# Mutating a minibinder against an RmlC-like cupin from Pleosporales

Target sequence: MARPIVLSARAIQNMPEESFPSTTPGGNVTWRTLLSSPSTPSTALTTGLARCAAQGGQLKCHRHSHPEIYYIVSGQGVVSIKGVERAVGKGDVVFIPGDAVHGVRNDDEGEELVWLYVFAADGFGEVVYQFCGEGAGKARL

Starting binder, 64 residues: SDDDEKNKLYMFKQVKEKDLKEKKDEIKKRYSKDSDDDYYLLDISPYRYKKSGKIYLVYTLKKK

Computed backbone of the complex, before any changes:
């Protein structure tokens, strides 16, 4: 049974940052997982805070079957979705349909780009990332 | 090369340690050369992220 949860900013700041292994072409984005089964009771939602450092921080293009929302917490950058780039900044909301190829880039000189992401999934383990080059096909999951 | 990049998918999935063998075996079966998928499994390895203690399956698929 799902329980109400409040995570304090201090608790979040004390969480370890996560990243893709160097053998995965995911870029140098980092994130903190906030709500995800099994760590939190099942909620049908998985969320975290992602960060791209200034001067080329990147989440490289990829796809997954679950749709996703970003809310831009701070900074500015570029989101690519289905090959179309859009500038984003603090306060913006981004919707990424399931299976849409997307990525994030921060070319700002000094300010990091931070966003909240939300998956329509009970936990991060349900989401299979497919990193591919431009024009690559799609494997069935 | 560009041709190699178009023919490969780089996959990343978080798993629990207790499920590691089962999920690895599922992926091997799912993407065997005998499967009806367009891709087959080239390699699969666990990755243990020391900072969080989380475990991932990292695997590469290649177009048949």
């Amino acid at each position: 049974m799902a329980r109400p949860i409040v995570l304090s900013a201090r608790a979040i700041q004390n969480m370890p940052e996560e990243s893709f292994p160097s053998t995965t072409p995911g870029g140098n984005v980092t994130w903190r997982t906030l709500l995800s089964s099994p760590s939190t009771p099942s909620t049908a939602l998985t969320t975290g805070l992602a960060r791209c450092a200034a001067q080329g921080g990147q989440l490289k293009c990829h796809r997954h079957s679950h749709p996703e929302i970003y809310y831009i917490v701070s900074g500015q950058g570029v989101v690519s979705i289905k090959g179309v780039e859009r500038a984003v900044g603090k306060g913006d909301v981004v919707f990424i349909p399931g299976d849409a190829v997307h990525g994030v880039r921060n070319d700002d000189e000094g300010e990091e780009l931070v966003w909240l992401y939300v998956f329509a999934a009970d936990g991060f383990g349900e989401v299979v990332y497919q990193f591919c080059g431009e024009g690559a096909g799609k494997a069935r999951l | 090369s560009d041709d190699d990049e178009k023919n490969k998918l780089y996959m990343f999935k978080q798993v629990k340690e207790k499920d590691l063998k089962e999920k690895k075996d599922e992926i091997k079966k799912r993407y065997s050369k005998d499967s009806d998928d367009d891709y087959y499994l080239l390699d699969i390895s666990p990755y243990r992220y020391k900072k969080s203690g989380k475990i991932y399956l990292v695997y590469t698929l290649k177009k048949k």

The binder's first strand pairs with the cupin's strand at Y129 to F131. Nearby, the binder meets a target loop running from P16 to P25, while its second helix and second strand face the target's C-terminal tail around R140. Every structure and outcome here is computed, and none has been confirmed by experiment.

Each candidate is built from the incumbent, the best design so far, and compared with it. Mutated positions always belong to the binder.

## 1. Position 39

Problem: Y39 lies against target G137, K138 and A139 and hydrogen-bonds to the G137 backbone. Does Y to F at position 39 enhance predicted affinity?

Solution: No, it is comparable, and the incumbent stays. F39 still touches target K138 and A139, which suggests that the hydroxyl's hydrogen bond adds little.

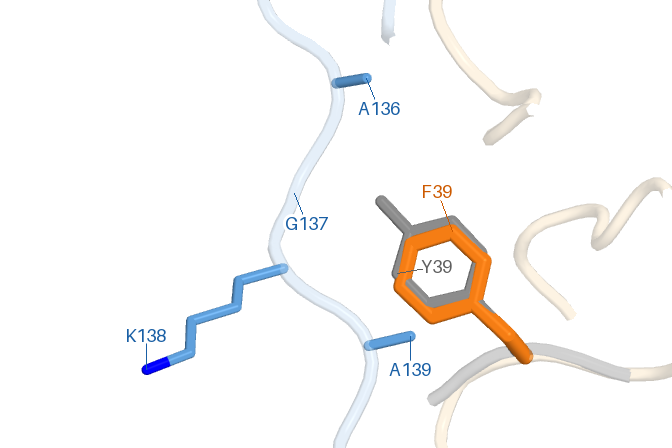
Y to F at position 39, with the old side chain gray, the new one orange and target A136 to A139 blue. In every panel, a dashed line is a polar contact in that particular model; the text follows the consensus of the predictions, so the two can differ.

## 2. Position 52

Problem: Loop residue S52 touches target P16. How does S to M at position 52 affect complex formation?

Solution: It is predicted to leave complex formation about the same and is not kept. Methionine reaches target E18 as well as P16, but binder Y49 loses its hydrogen bond to target S19, perhaps offsetting the gain.

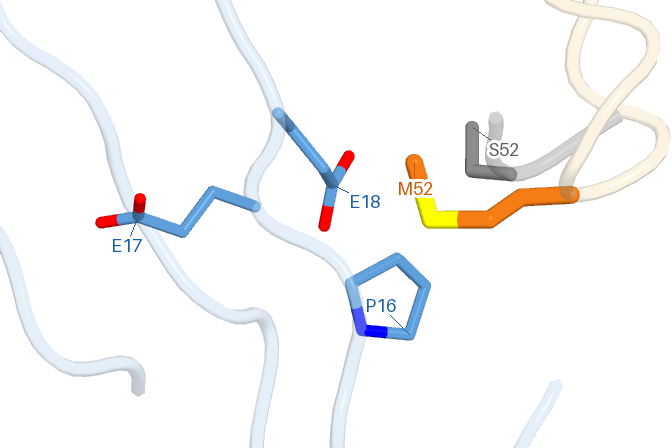
S to M at position 52, beside target P16, E17 and E18.

## 3. Positions 12 and 39

Problem: In the first strand, F12 rests against target F20, P21 and Y129, while Y39 meets the target's tail. How does binding shift with F to I at position 12 and Y to W at position 39?

Solution: Predicted binding shifts downward. I12 trades target F20 for F131, and W39 loses target K138 and the bond to G137. Isoleucine may fit the aromatic patch less well, though either mutation could be responsible.

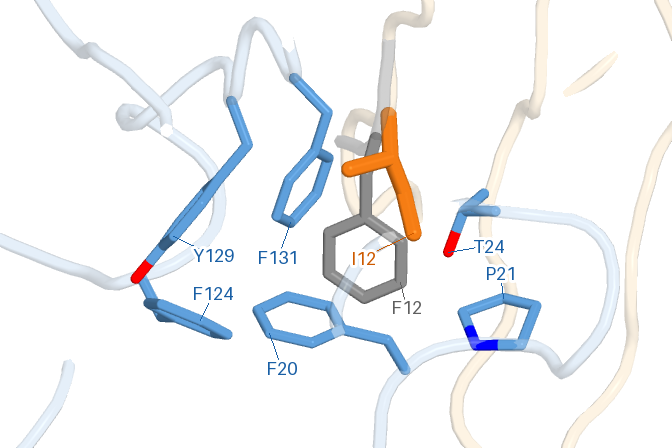
F to I at position 12, among target F20, P21, Y129 and F131.

## 4. Positions 36 and 54

Problem: Loop residue D36 grazes target R140. K54, in the third strand, forms a salt bridge with target E18 and a hydrogen bond with T33. Are D to H at position 36 and K to M at position 54 worth keeping?

Solution: Not especially; predicted binding barely changes. H36 makes no lasting contact, and M54 still leans on target E18, so the salt bridge appears dispensable.

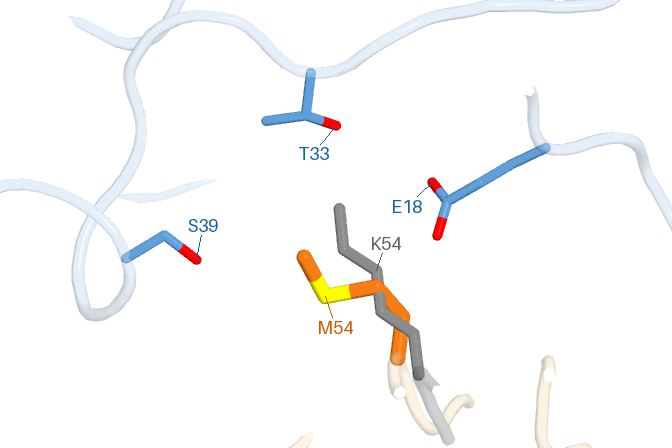
K to M at position 54, near target E18, T33 and S39.

## 5. Position 54

Problem: K54 engages target E18 and T33. Is it correct that K to H at position 54 outperforms the incumbent?

Solution: Yes, it is predicted to bind better and becomes the incumbent. H54 both touches and hydrogen-bonds to target E18. Elsewhere, binder Y10 gains target C132 and G133, and binder F12 gains target W31. A compact polar ring may suit this glutamate better than flexible lysine or nonpolar methionine.

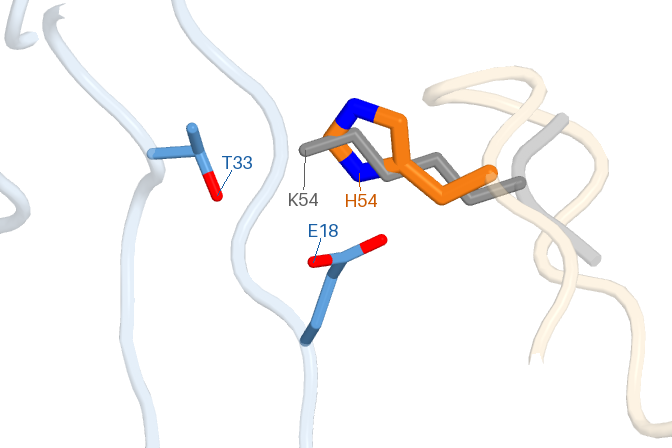
K to H at position 54, with target E18 and T33.

## 6. Positions 5 and 12

Problem: E5, in the first helix, brushes target G133 and E134. F12 sits among target F20, P21, W31 and Y129. Do E to L at position 5 and F to Y at position 12 enhance affinity?

Solution: No, predicted affinity is greatly diminished. L5 hardly reaches the target, Y12 loses target W31, and binder Y10 loses target C132 and G133. A hydroxyl may be costly to bury in this largely nonpolar patch.

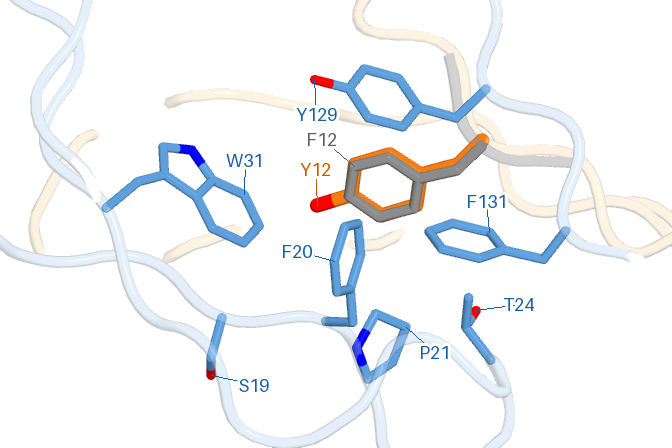
F to Y at position 12, among target F20, P21, W31 and Y129.

## 7. Positions 5 and 12

Problem: With E5 again at the interface's edge and F12 in the aromatic patch, what do E to R at position 5 and F to Y at position 12 do to complex formation?

Solution: It is predicted to be strongly disfavored, although R5 meets target E134 and Y12 reaches target F131 in place of W31. Tyrosine is shared with the previous candidate, making it the likelier cause, but it is not tested alone.

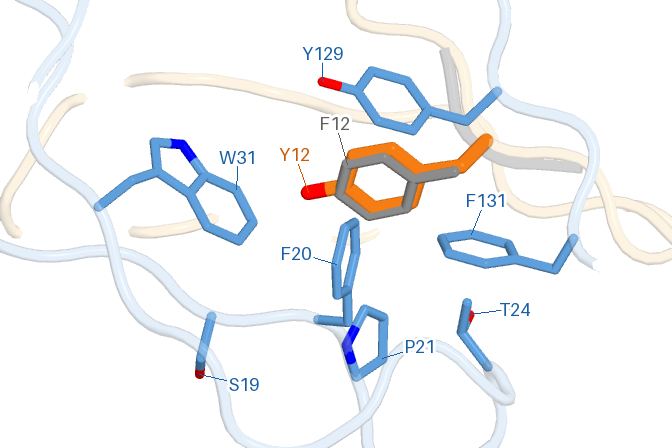
F to Y at position 12, with target F20, W31, Y129 and F131.

## 8. Positions 30 and 39

Problem: In the incumbent, neither R30 in the second helix nor Y39 in the second strand holds a consistent target contact. How does binding shift with R to Y at position 30 and Y to F at position 39?

Solution: Predicted binding shifts upward, and both mutations are carried forward. Y30 lies against target R140 and L141, and F39 against target A136 and G137. A neutral ring plausibly suits the tail better than a positive charge near target R140. F39 alone made little difference earlier, which hints at position 30 without isolating it.

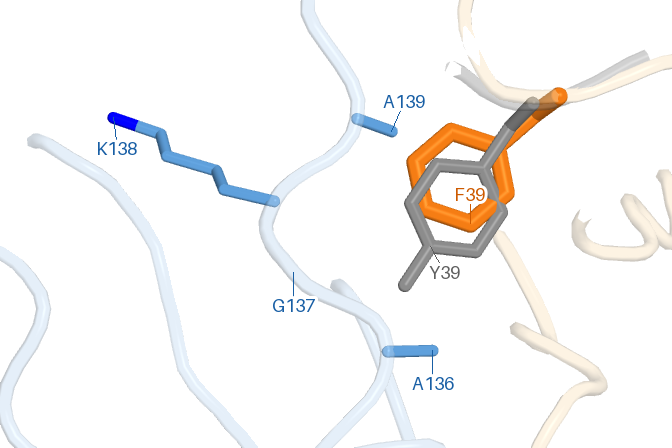
Y to F at position 39, along target A136 to A139.

## 9. Positions 6 and 9

Problem: Helical K6 skims target G133 and A136, and L9 in the first strand contacts target Q130, G133 and A139. Would K to F at position 6 and L to Y at position 9 be worth adopting?

Solution: No, predicted binding declines sharply. Both new residues hydrogen-bond to target Q130, but the binder moves, and its Y10 pairs with target Y129 instead of F131. The larger rings may not fit the original strand alignment.

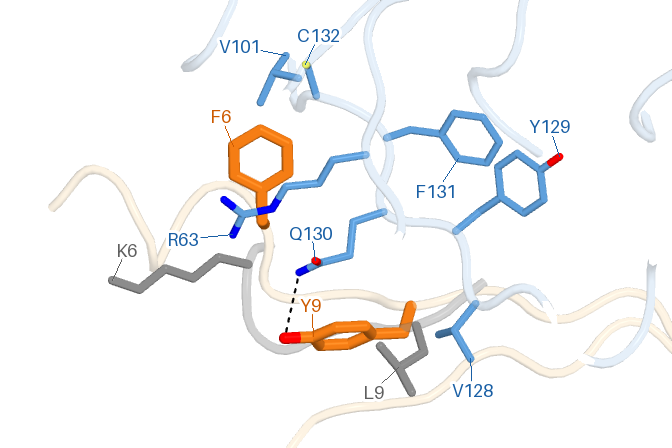
K to F at position 6 and L to Y at position 9, with the old binder overlaid on the new pose near target V128 to C132.

## 10. Positions 9 and 12

Problem: L9 touches target Q130, G133 and A139, and F12 touches target F20, P21 and W31. Does combining L to Y at position 9 with F to M at position 12 outperform the incumbent?

Solution: No, it is predicted to underperform by a wide margin. Y9 bonds to the backbone of target G135 but leaves Q130 and A139, while M12 loses target P21 and W31. Lost packing at either position could explain the drop.

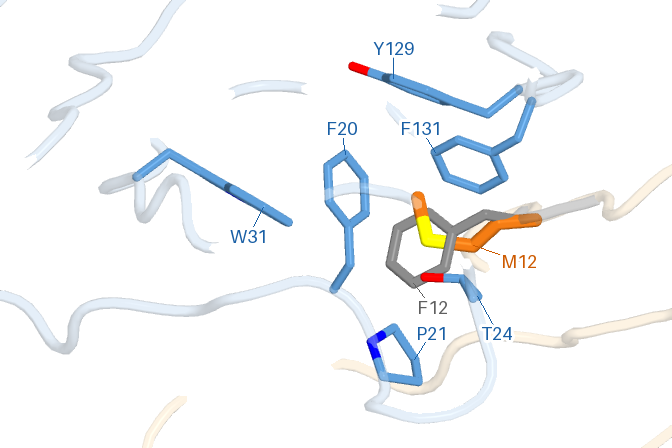
F to M at position 12, among target F20, P21, W31 and Y129.

## 11. Positions 12 and 16

Problem: F12 occupies the aromatic patch, and loop residue K16 touches target P38. Do F to N at position 12 and K to Y at position 16 enhance affinity?

Solution: No, predicted affinity is much diminished. The binder cannot be placed reliably, so there are no contacts to interpret. Small, polar asparagine is probably a poor substitute for the ring, though Y16 may contribute.

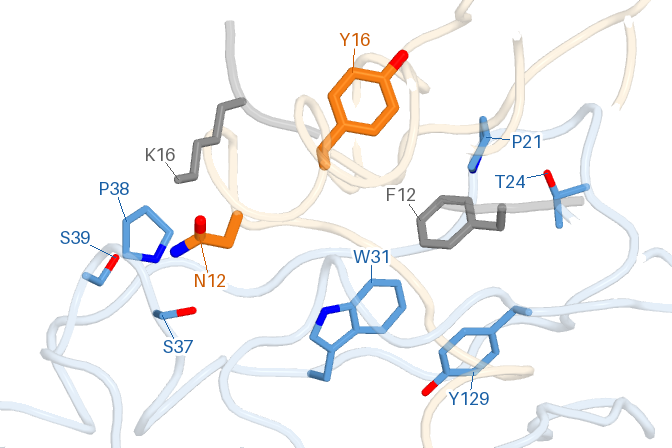
F to N at position 12 and K to Y at position 16, overlaid on the earlier pose near target P21, W31, P38 and Y129.

## 12. Position 30

Problem: Y30 rests on target R140 and L141. What does Y to H at position 30 do to complex formation?

Solution: The prediction is essentially unchanged, so Y30 stays. H30 retains only target L141, suggesting that a smaller ring against this leucine is enough.

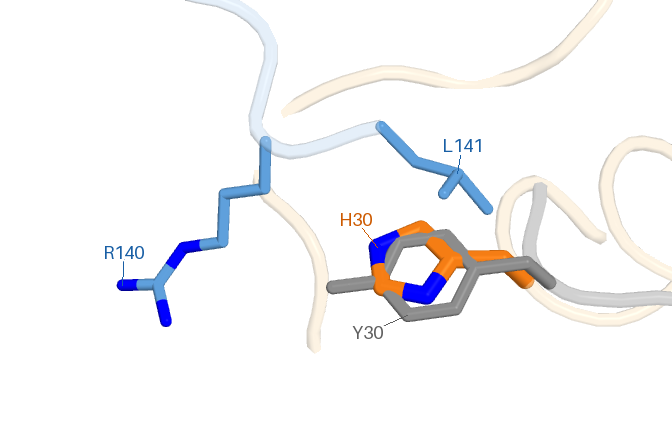
Y to H at position 30, beside target R140 and L141.

## 13. Positions 12 and 49

Problem: F12 contacts target F20, P21 and W31, and Y49 in the second strand covers target E18. Which way does binding move with F to L at position 12 and Y to R at position 49?

Solution: Predicted binding moves steeply downward. L12 exchanges target W31 for Y129, and R49 leaves target E18 to hydrogen-bond with S19. Flat aromatic surfaces may matter at either position.

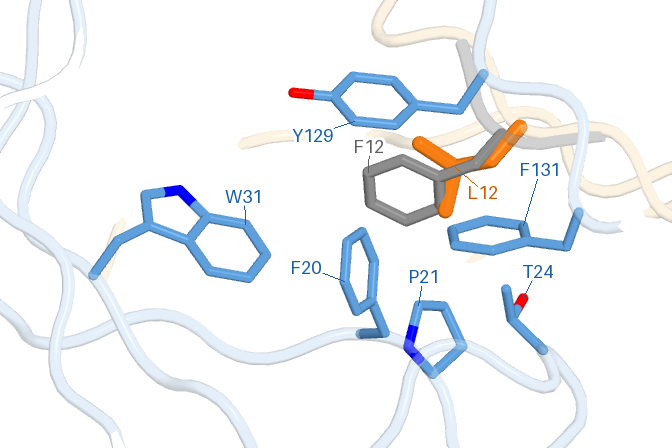
F to L at position 12, among target F20, P21, W31 and Y129.

## 14. Positions 13 and 39

Problem: K13, in the first strand, touches target V128 and bonds to the G125 backbone. F39 meets target A136 and G137. Are K to L at position 13 and F to Y at position 39 worth keeping?

Solution: Not especially; computed binding hardly moves. L13 keeps target V128 but loses the hydrogen bond, while Y39 bonds to the backbone of target G137. These changes may be minor or may cancel.

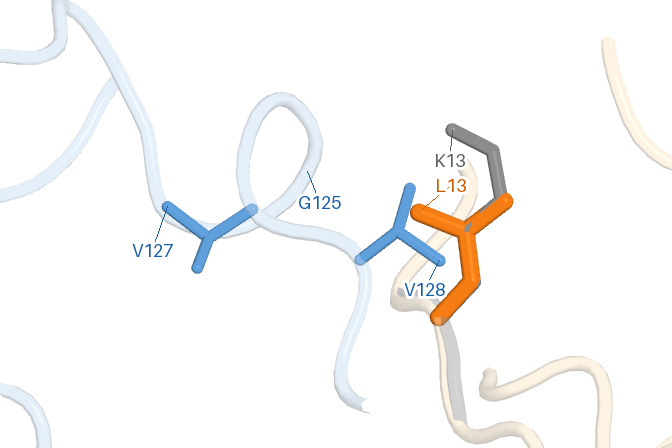
K to L at position 13, near target G125, V127 and V128.

## 15. Positions 6 and 56

Problem: K6 only brushes target G133 and A136. Y56, in the third strand, touches target E18 and F124 and hydrogen-bonds to E18. Do K to R at position 6 and Y to A at position 56 outperform the incumbent?

Solution: Yes, predicted binding is better, and both join the incumbent. R6 remains peripheral and A56 has no persistent contact, but binder F12 now meets target F124 and Y129 instead of W31. Removing the bulky tyrosine may let that ring settle differently, although the two mutations are not separated.

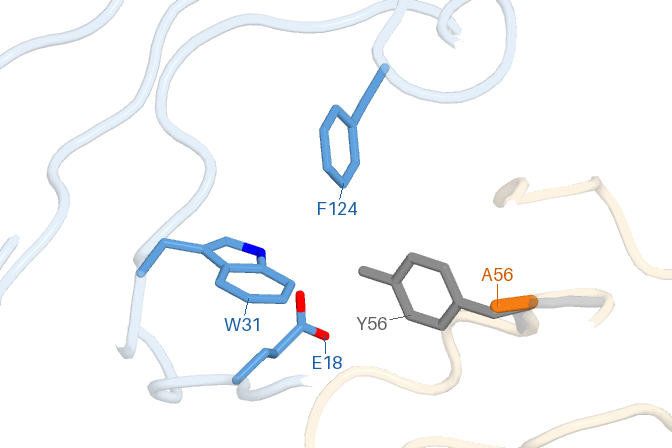
Y to A at position 56, with target E18, W31 and F124.

## 16. Position 12

Problem: F12 now contacts target F20, P21, F124 and Y129 and pairs with the Y129 backbone. Does F to H at position 12 enhance affinity?

Solution: No, predicted affinity falls greatly. The binder shifts, and H12 touches only target V128, losing its backbone pairing. This single mutation suggests that the patch needs a hydrophobic ring, which polar histidine cannot supply.

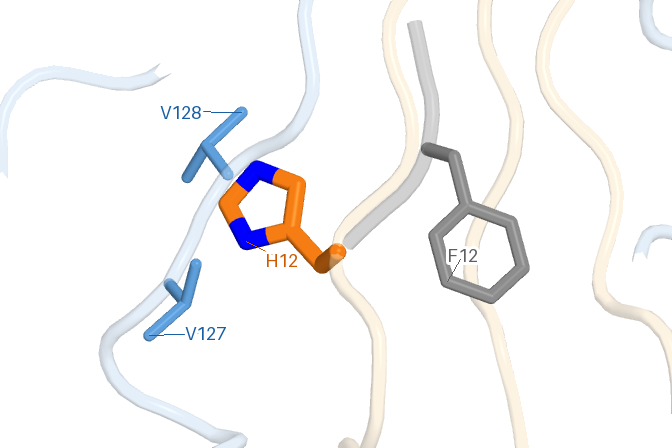
F to H at position 12, with the old binder overlaid on the new pose beside target V127 and V128.

## 17. Position 52

Problem: S52 now hydrogen-bonds to target E18. How does S to N at position 52 affect complex formation?

Solution: It is predicted to be disfavored. N52 keeps the bond and adds target P16, so its own contacts do not explain the decline. The cost may be indirect, since binder H54 loses its packing against target E18.

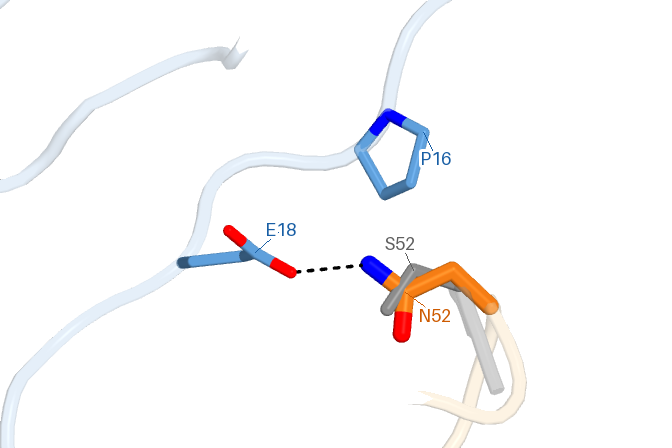
S to N at position 52, beside target P16 and E18.

## 18. Positions 10 and 61

Problem: Y10, in the first strand, touches target P25 and C132 and pairs with the F131 backbone. L61, in the third strand, grazes target A139. How does binding shift with Y to F at position 10 and L to F at position 61?

Solution: Predicted binding shifts far downward. F10 loses target C132. F61 reaches target A139 and L141, while binder Y30 and Y31 lose hold of that leucine. The new ring may draw the tail away from the helix, though the missing hydroxyl could also matter.

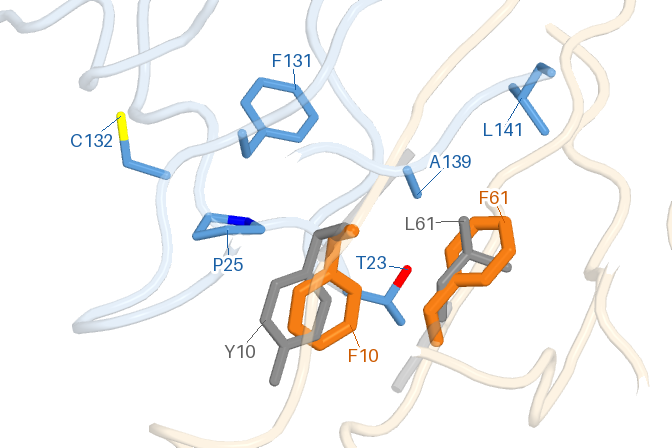
Y to F at position 10 and L to F at position 61, with target P25, F131, C132, A139 and L141.

## What this target wants

The best design is candidate 15, predicted to bind far better than the start, with a confidently modelled interface. It carries K to R at position 6, R to Y at position 30, Y to F at position 39, K to H at position 54 and Y to A at position 56.

Final sequence: SDDDERNKLYMFKQVKEKDLKEKKDEIKKYYSKDSDDDFYLLDISPYRYKKSGHIALVYTLKKK

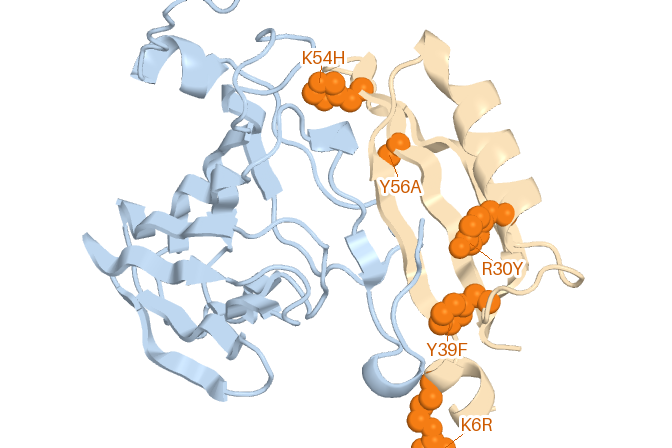
The final complex, with the target pale blue, the binder pale orange and side chains that differ from the start as orange spheres.

The predictions favor an interface built on binder residues 9 to 14, with Y10 and F12 pairing with the backbone of target F131 and Y129. Position 12 prefers phenylalanine against target F20, P21, F124 and Y129. Every candidate replacing it fares worse, although only histidine is tested alone.

Around target E18, the predictions favor histidine at binder position 54 and serine over asparagine at 52, with Y49 retained and a small alanine at 56, which arrives together with R6. At the target's tail, they favor a ring at binder position 30 against target L141, with either tyrosine or histidine serving, and accept phenylalanine or tyrosine at 39.

They argue against polar or aliphatic replacements at position 12, and against combinations that add bulky rings at 6, 9 or 61. Those rings make new contacts, but the candidates carrying them disturb the strand pairing or the hold on the target's tail.